Nanobody substitutions against a Bacteroidota tail assembly chaperone

The starting design was a 116-residue nanobody (VHH) modelled against a tail assembly chaperone from Bacteroidota, possibly a single domain of it. All structures and effects on binding were computed, not measured.

Target: MSLAKKVNLIIYRFRERGLEIFLVNSPDSEEWAIPQKHAEENNPLKTDVDRFIELDPVQPENGAPEEAFAVEGEWHDIPSLKSMLFEDAVYLKDKLKNEMDQGAFVVFKEAFKKVMPHQYAFLKELKDILTDRNSVKDL

Starting nanobody: QLQLVESGGGLVQAGGSLRLSCTASGSIAYGGWFRQGPGKEREFVAYIRVKDGKTYYADSVKGRFTISRDNAKNTLYLQMNSLKSEDTAVYYCAADRNALSSTEVWGKGTRVTVSS

Here is the predicted structure of the unmutated complex.
Amino acid sequence: MSLAKKVNLIIYRFRERGLEIFLVNSPDSEEWAIPQKHAEENNPLKTDVDRFIELDPVQPENGAPEEAFAVEGEWHDIPSLKSMLFEDAVYLKDKLKNEMDQGAFVVFKEAFKKVMPHQYAFLKELKDILTDRNSVKDL
Amino acid sequence: QLQLVESGGGLVQAGGSLRLSCTASGSIAYGGWFRQGPGKEREFVAYIRVKDGKTYYADSVKGRFTISRDNAKNTLYLQMNSLKSEDTAVYYCAADRNALSSTEVWGKGTRVTVSS
């Protein structure tokens, strides 16, 4: 039984191959995943809330919905992400930092193949939002 | 400190209806209902995102239960229709003040008993 809400943090950027999504490799499982907000966050940074895109919740099988937020950039350069991803405990901070340092940006189509099936909707919604922002809308 | 108080539980016959209320001591960003039946683990029932009213339900209650809110009163509701004996449980409200928060607050629960 999980009492804490799961919040996915989708870090994206644009490069020569188009939209790229940051994924981390889970320790000991070698599975790639979207980074998740740390449950014990004490004081989130509030200065860059407008940078985050709130996505629709997605319900996994047999569970409460998961939330997702997307932000453009790299995790080192976003202070609010650092506070959301890491505990203040020194030993846990080192472990989580190693996981993030071993993460990689992958092109959208590859990220789609690597995430859990219920998370497909997050990536699809993000792509649709970003496509709309980059296009001229006519009737 | 956010505090939640549930009410509206009781005894009801199968096929009947009941409405649960959950009053929060302050504004919330999202909320939900969970339940724990006799000898079972706590399970998800319903969820609402307050900003836009989007709702999600467990398959076992979809079409029969409706979650809603009254933002002026900081209150969540669970309308339970077509009740079945397997809906017998203690129902818990959960909520959080911030969409990016990972710390949910829980009420003490309200008992619902569905008799044949």

Numbering runs sequentially along each chain, without an antibody scheme. Residues belong to the binder unless marked as the target's.

The nanobody sat mostly on loops. R49, K51 and K54 formed salt bridges with an acidic patch at target E54 and D56, while F44, Y47 and Y56 covered the neighbouring stretch from target P57 to P65. A99 and L100 lay against target F69, and R42, E104 and W106 met the target's N-terminus. This design was the first baseline.

1. The L100F mutant was predicted to be detrimental. L100 had rested against target F69 and M84, with a backbone hydrogen bond to target K37. The mutant could not be placed reliably, so it offered no contacts to compare. A rigid ring may have suited this hydrophobic patch less well than branched leucine. L100 stayed.

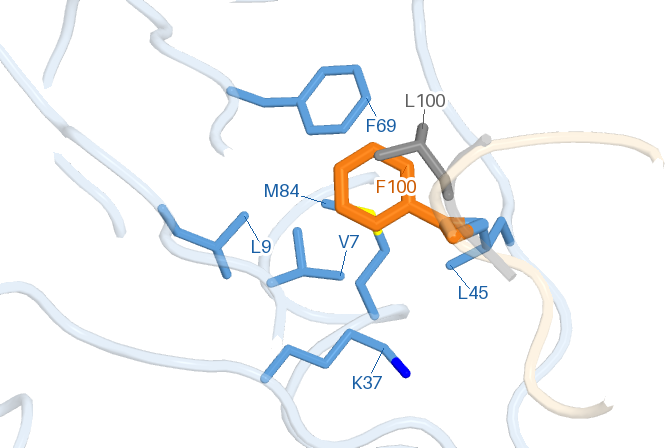
L100F near target V7, L9, K37, L45, F69 and M84, with the old side chain gray, the new one orange and target residues blue. Dashes in these pictures mark polar contacts in a single prediction; only those that persist from model to model count as bonds in the text.

2. As for E104Y, the binder ended up with far worse predicted binding. E104 had touched target A4, and with tyrosine the model found no dependable binding position. The ring may have been too bulky beside the target's N-terminus, though the lost charge could also have mattered. The baseline stood.

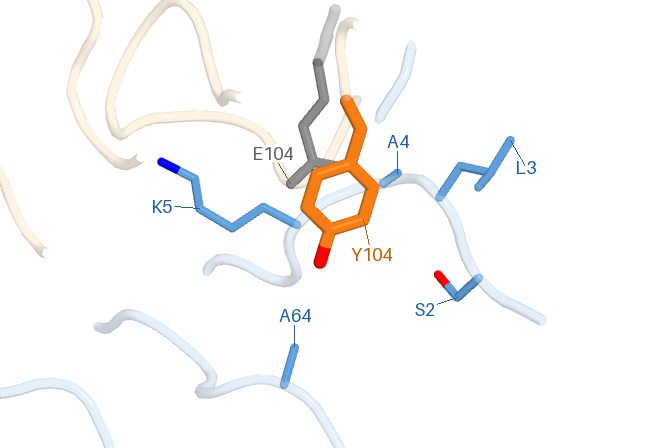
E104Y laid onto the earlier design's pose, beside target S2, L3, A4 and K5.

3. Applied to the baseline, Y56F favored binding in the model. Y56 had hydrogen-bonded to the backbone of target P57 and lain against target P57, Q59 and P65. F56 gave up the bond but kept the packing. This suggested that the ring did the useful work on the proline-flanked loop, and that the hydroxyl did not repay the cost of leaving water. Y56F entered the baseline.

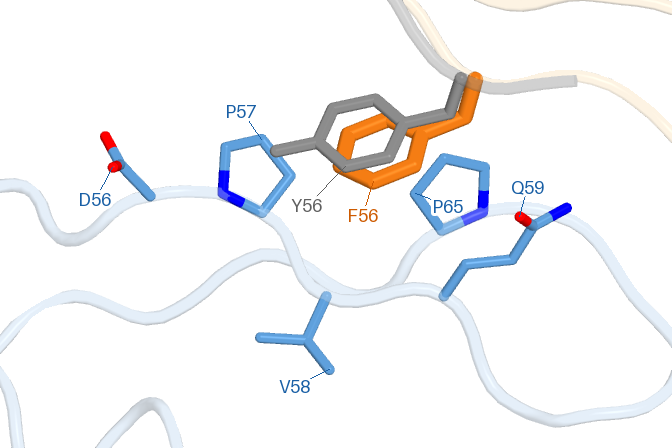
Y56F with target D56, P57, V58, Q59 and P65.

4. With L100F added to the Y56F baseline, the binder was expected to bind far less avidly. Leucine had contacted target V49, F69 and M84. Phenylalanine kept target F69 and M84 and reached target L45 and F52, but lost target V49 and the backbone bond to target K37. Elsewhere, D96 lost its salt bridge to target K5 and W106 left target L3. Gains such as a bridge from R49 to target E67 apparently did not compensate, and the mutant was dropped.

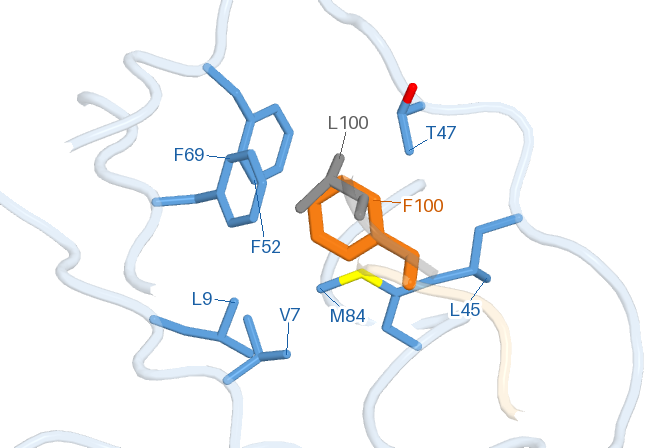
L100F with target L45, F52, F69 and M84.

5. The R49L mutant was computed to be strongly detrimental. R49 had bridged target E54 and D56, hydrogen-bonded to the backbone of target L55 and leaned on target P57. Leucine can supply neither the charge nor a side-chain hydrogen bond, which probably explained why no convincing complex emerged. R49 was retained.

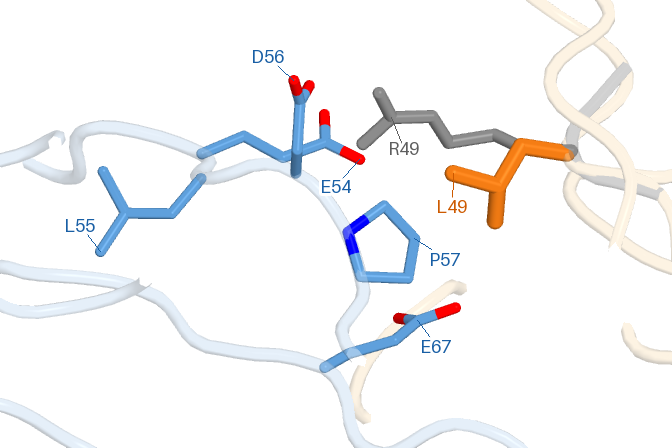
R49L laid onto the earlier design's pose, beside target E54, L55, D56 and P57.

6. With Y30F, modelled binding ended up far worse. Y30 had lain against target K5, whereas F30 met target E67, and E104 gained contacts with target L3 and A4. A wholly nonpolar ring may have been a poor neighbour for a carboxylate, but the contacts did not explain so large a drop. The baseline was unchanged.

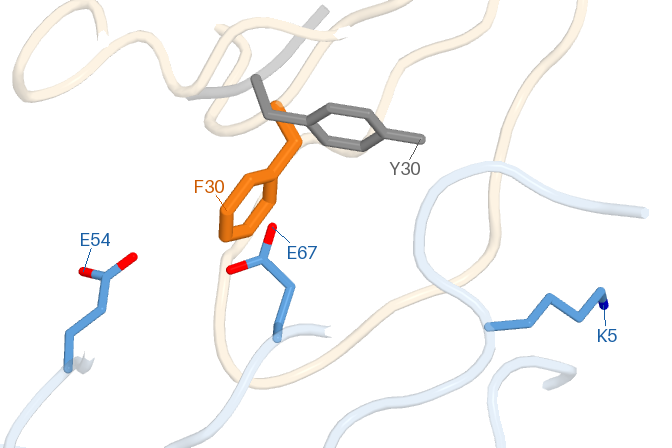
Y30F with target K5, E54 and E67.

7. On the same baseline, Y30W was roughly binding-neutral in the prediction. W30 kept the contact with target K5 and added target A4. E104 gained hydrogen bonds to target S2 and L3, while D96 lost its bridge to target K5. Tryptophan, like tyrosine, is a large aromatic with a polar group, which may have let it stand in. It was not carried forward.

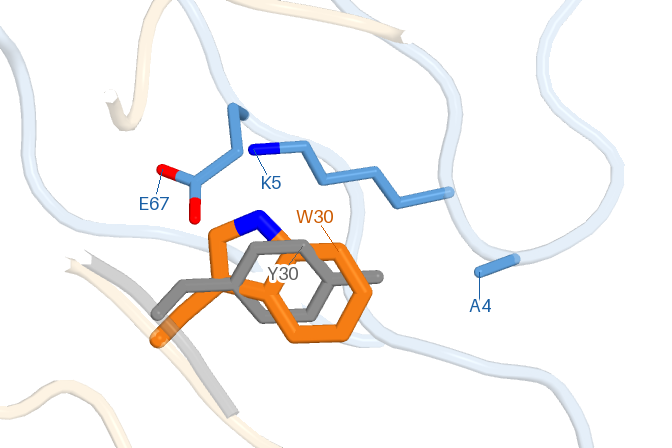
Y30W with target A4, K5 and E67.

8. The binder with D96N was predicted to hold the target less avidly than the baseline. The salt bridge from D96 to target K5 disappeared, and neutral N96 only grazed target A4, although F34 gained target L3. Losing the charge pair was a plausible cost, but Y30W had lost it without a net penalty, so it did not look essential. D96 stayed.

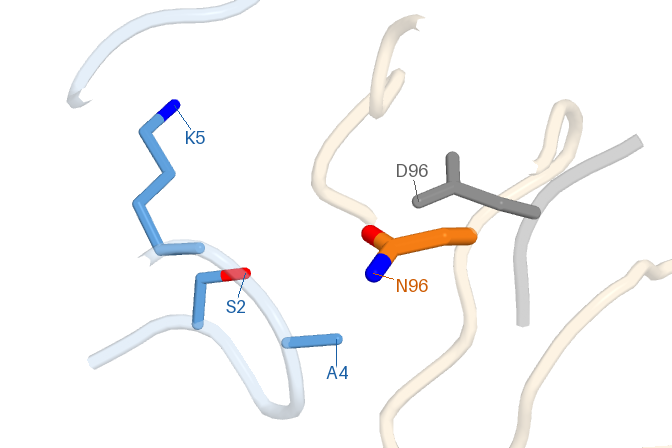
D96N with target S2, A4 and K5.

9. For the K51Y mutant, the computed verdict was strongly detrimental. K51 had formed a salt bridge with target E54, and the mutant's placement was too uncertain to interpret. Together with R49L, this suggested that the acidic patch needed positive partners at both positions. Lysine was kept.

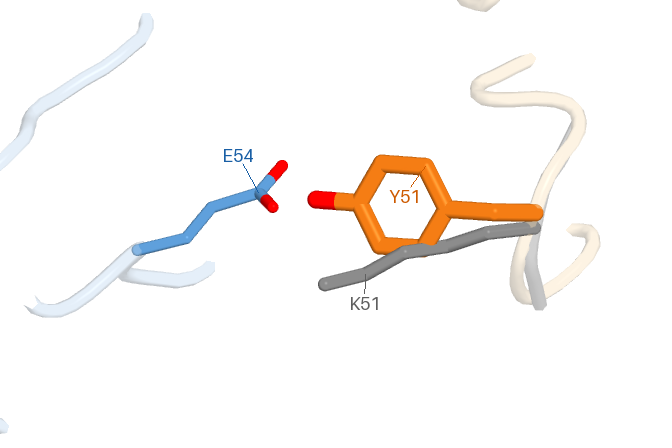
K51Y laid onto the earlier design's pose, beside target E54.

10. As for N98Y, the binder ended up binding worse in the model. N98 had only brushed target K46, whereas Y98 lay against target P44 and made a backbone hydrogen bond to target K5. Y30 and R49 gained polar contacts with target E67 and F34 reached target L3, but Y47 came off target P57. That loss may have mattered, though the contacts gave no clear explanation. The substitution was discarded.

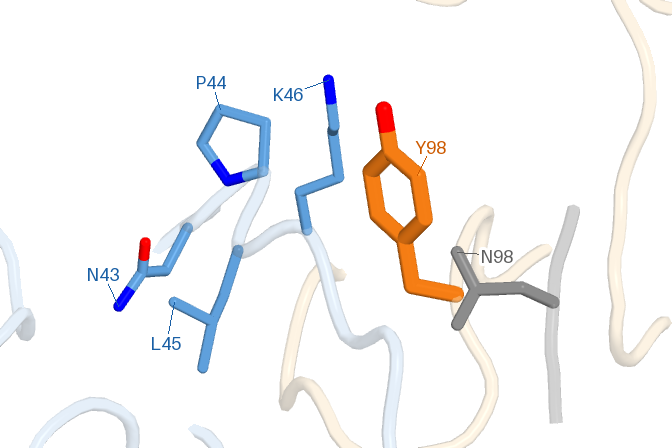
N98Y with target N43, P44, L45 and K46.

11. Applied to the baseline, S101N disfavored predicted binding. S101 had sat just within reach of target K5, K37 and K46. The larger N101 settled against target P44 and L45, while F34 and E104 gained contacts with target L3. As with N98Y, reaching toward target P44 accompanied a worse result, for no reason evident in the contacts. S101 remained.

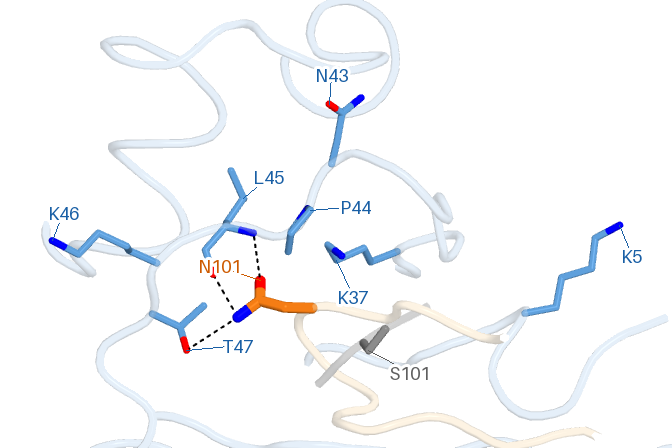
S101N with target K5, K37, P44, L45 and K46.

12. The binder with A99P was expected to bind more avidly than the baseline. P99 kept alanine's contact with target F69 and added a backbone hydrogen bond to target K37. F34 and Y47 took up target L3 as W106 left it, R49 pressed against target D56, and D96 lost its bridge to target K5. Proline restricts the backbone and may have held this loop in a shape suited to the site. A99P joined Y56F in the baseline.

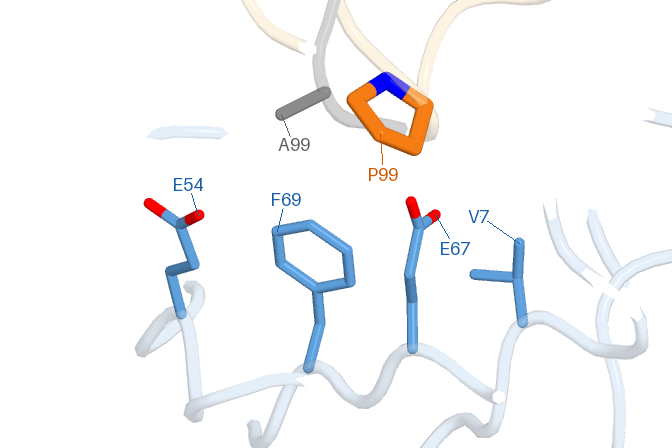
A99P with target V7, E54, E67 and F69.

13. The Y30H mutant came out as detrimental in the prediction. In the new baseline, Y30 had hydrogen-bonded to target E54 and rested on target E67. H30 kept only the latter contact, perhaps because it was too short to reach both. R49 and K54 also lost packing against target P57, and D96 came close to the like-charged target E67. Tyrosine stayed.

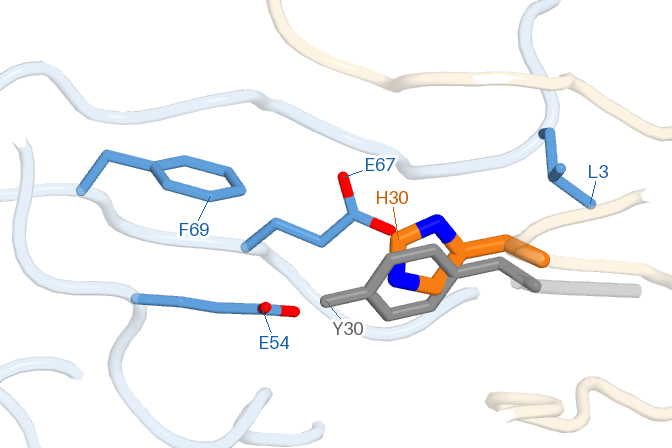
Y30H with target L3, E54, E67 and F69.

14. With L100F, now beside P99, the binder ended up with far worse computed binding. Leucine had contacted target V49, F52, F69 and M84, and phenylalanine traded target M84 for target L45. Although R49 gained polar contacts, Y47 lost target L3 and F56 lost target V58. The ring had now fared badly on three backgrounds, suggesting that shape mattered here as well as hydrophobicity. L100 was kept.

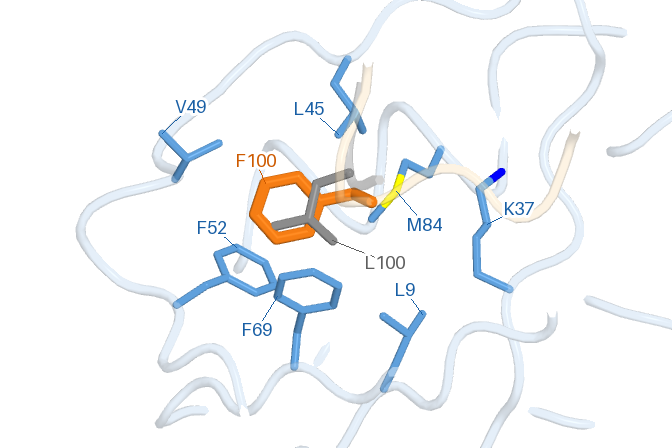
L100F with target L45, V49, F52, F69 and M84.

15. Applied to the baseline carrying Y56F and A99P, E104Y was predicted to disfavor binding strongly. E104 had lain along target S2 and L3, hydrogen-bonding to the latter's backbone. The tyrosine mutant again had no trustworthy placement, so the improvements elsewhere had apparently not made this position more tolerant. E104 remained.

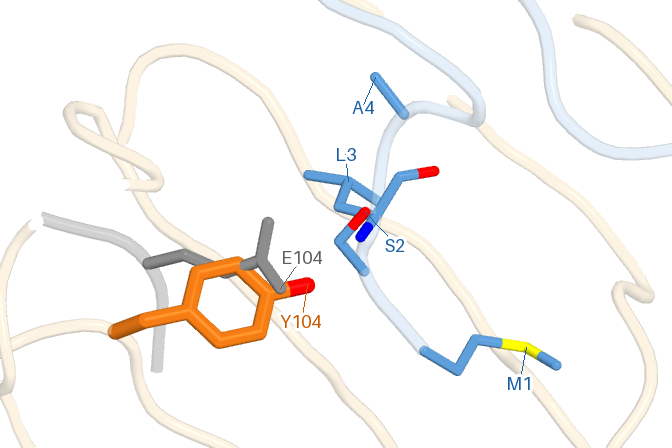
E104Y laid onto the earlier design's pose, beside target M1, S2, L3 and A4.

16. The binder with Y30S was expected to bind less avidly than the baseline. Serine lost the hydrogen bond to target E54 and only skimmed target K5 and E67. D96 regained its bridge to target K5, but F34 lost target M1 and Y47 lost target L3. A hydroxyl without the ring's reach and surface seemed insufficient, and Y30 was retained.

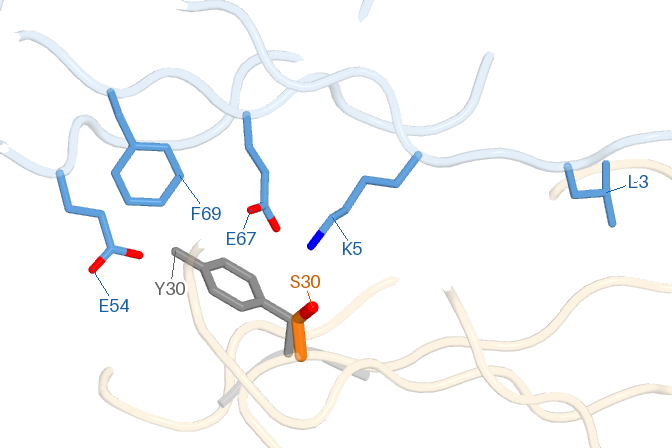
Y30S with target L3, K5, E54, E67 and F69.

The best design carried Y56F and A99P. Its predicted binding was far better than that of the starting design, and its interface was modelled with moderate confidence.

Final nanobody: QLQLVESGGGLVQAGGSLRLSCTASGSIAYGGWFRQGPGKEREFVAYIRVKDGKTFYADSVKGRFTISRDNAKNTLYLQMNSLKSEDTAVYYCAADRNPLSSTEVWGKGTRVTVSS

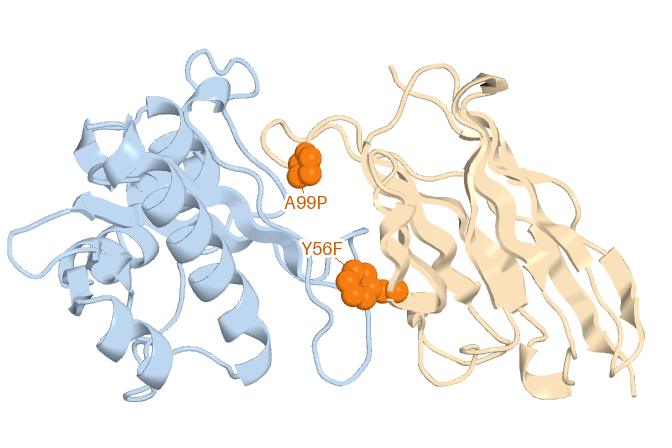
The final complex, with the target pale blue, the binder pale orange and the substituted side chains F56 and P99 as orange spheres.

For this target, the predictions favored positive side chains at R49 and K51, facing target E54 and D56. They favored phenylalanine over tyrosine at position 56, against target P57 and P65, and proline at 99 followed by leucine at 100 on the hydrophobic patch around target F69. Position 30 did best with a large aromatic bearing a polar group: tyrosine, or tryptophan on the background where it was tried. Glutamate at 104 suited the target's N-terminus, and aspartate was preferred to asparagine at 96.

The predictions argued against replacing the basic residues at 49 and 51, against F100 and Y104, and against smaller or wholly nonpolar side chains at 30. Enlarging the lightly engaged N98 and S101 was also disfavored, even though both substitutions added contacts.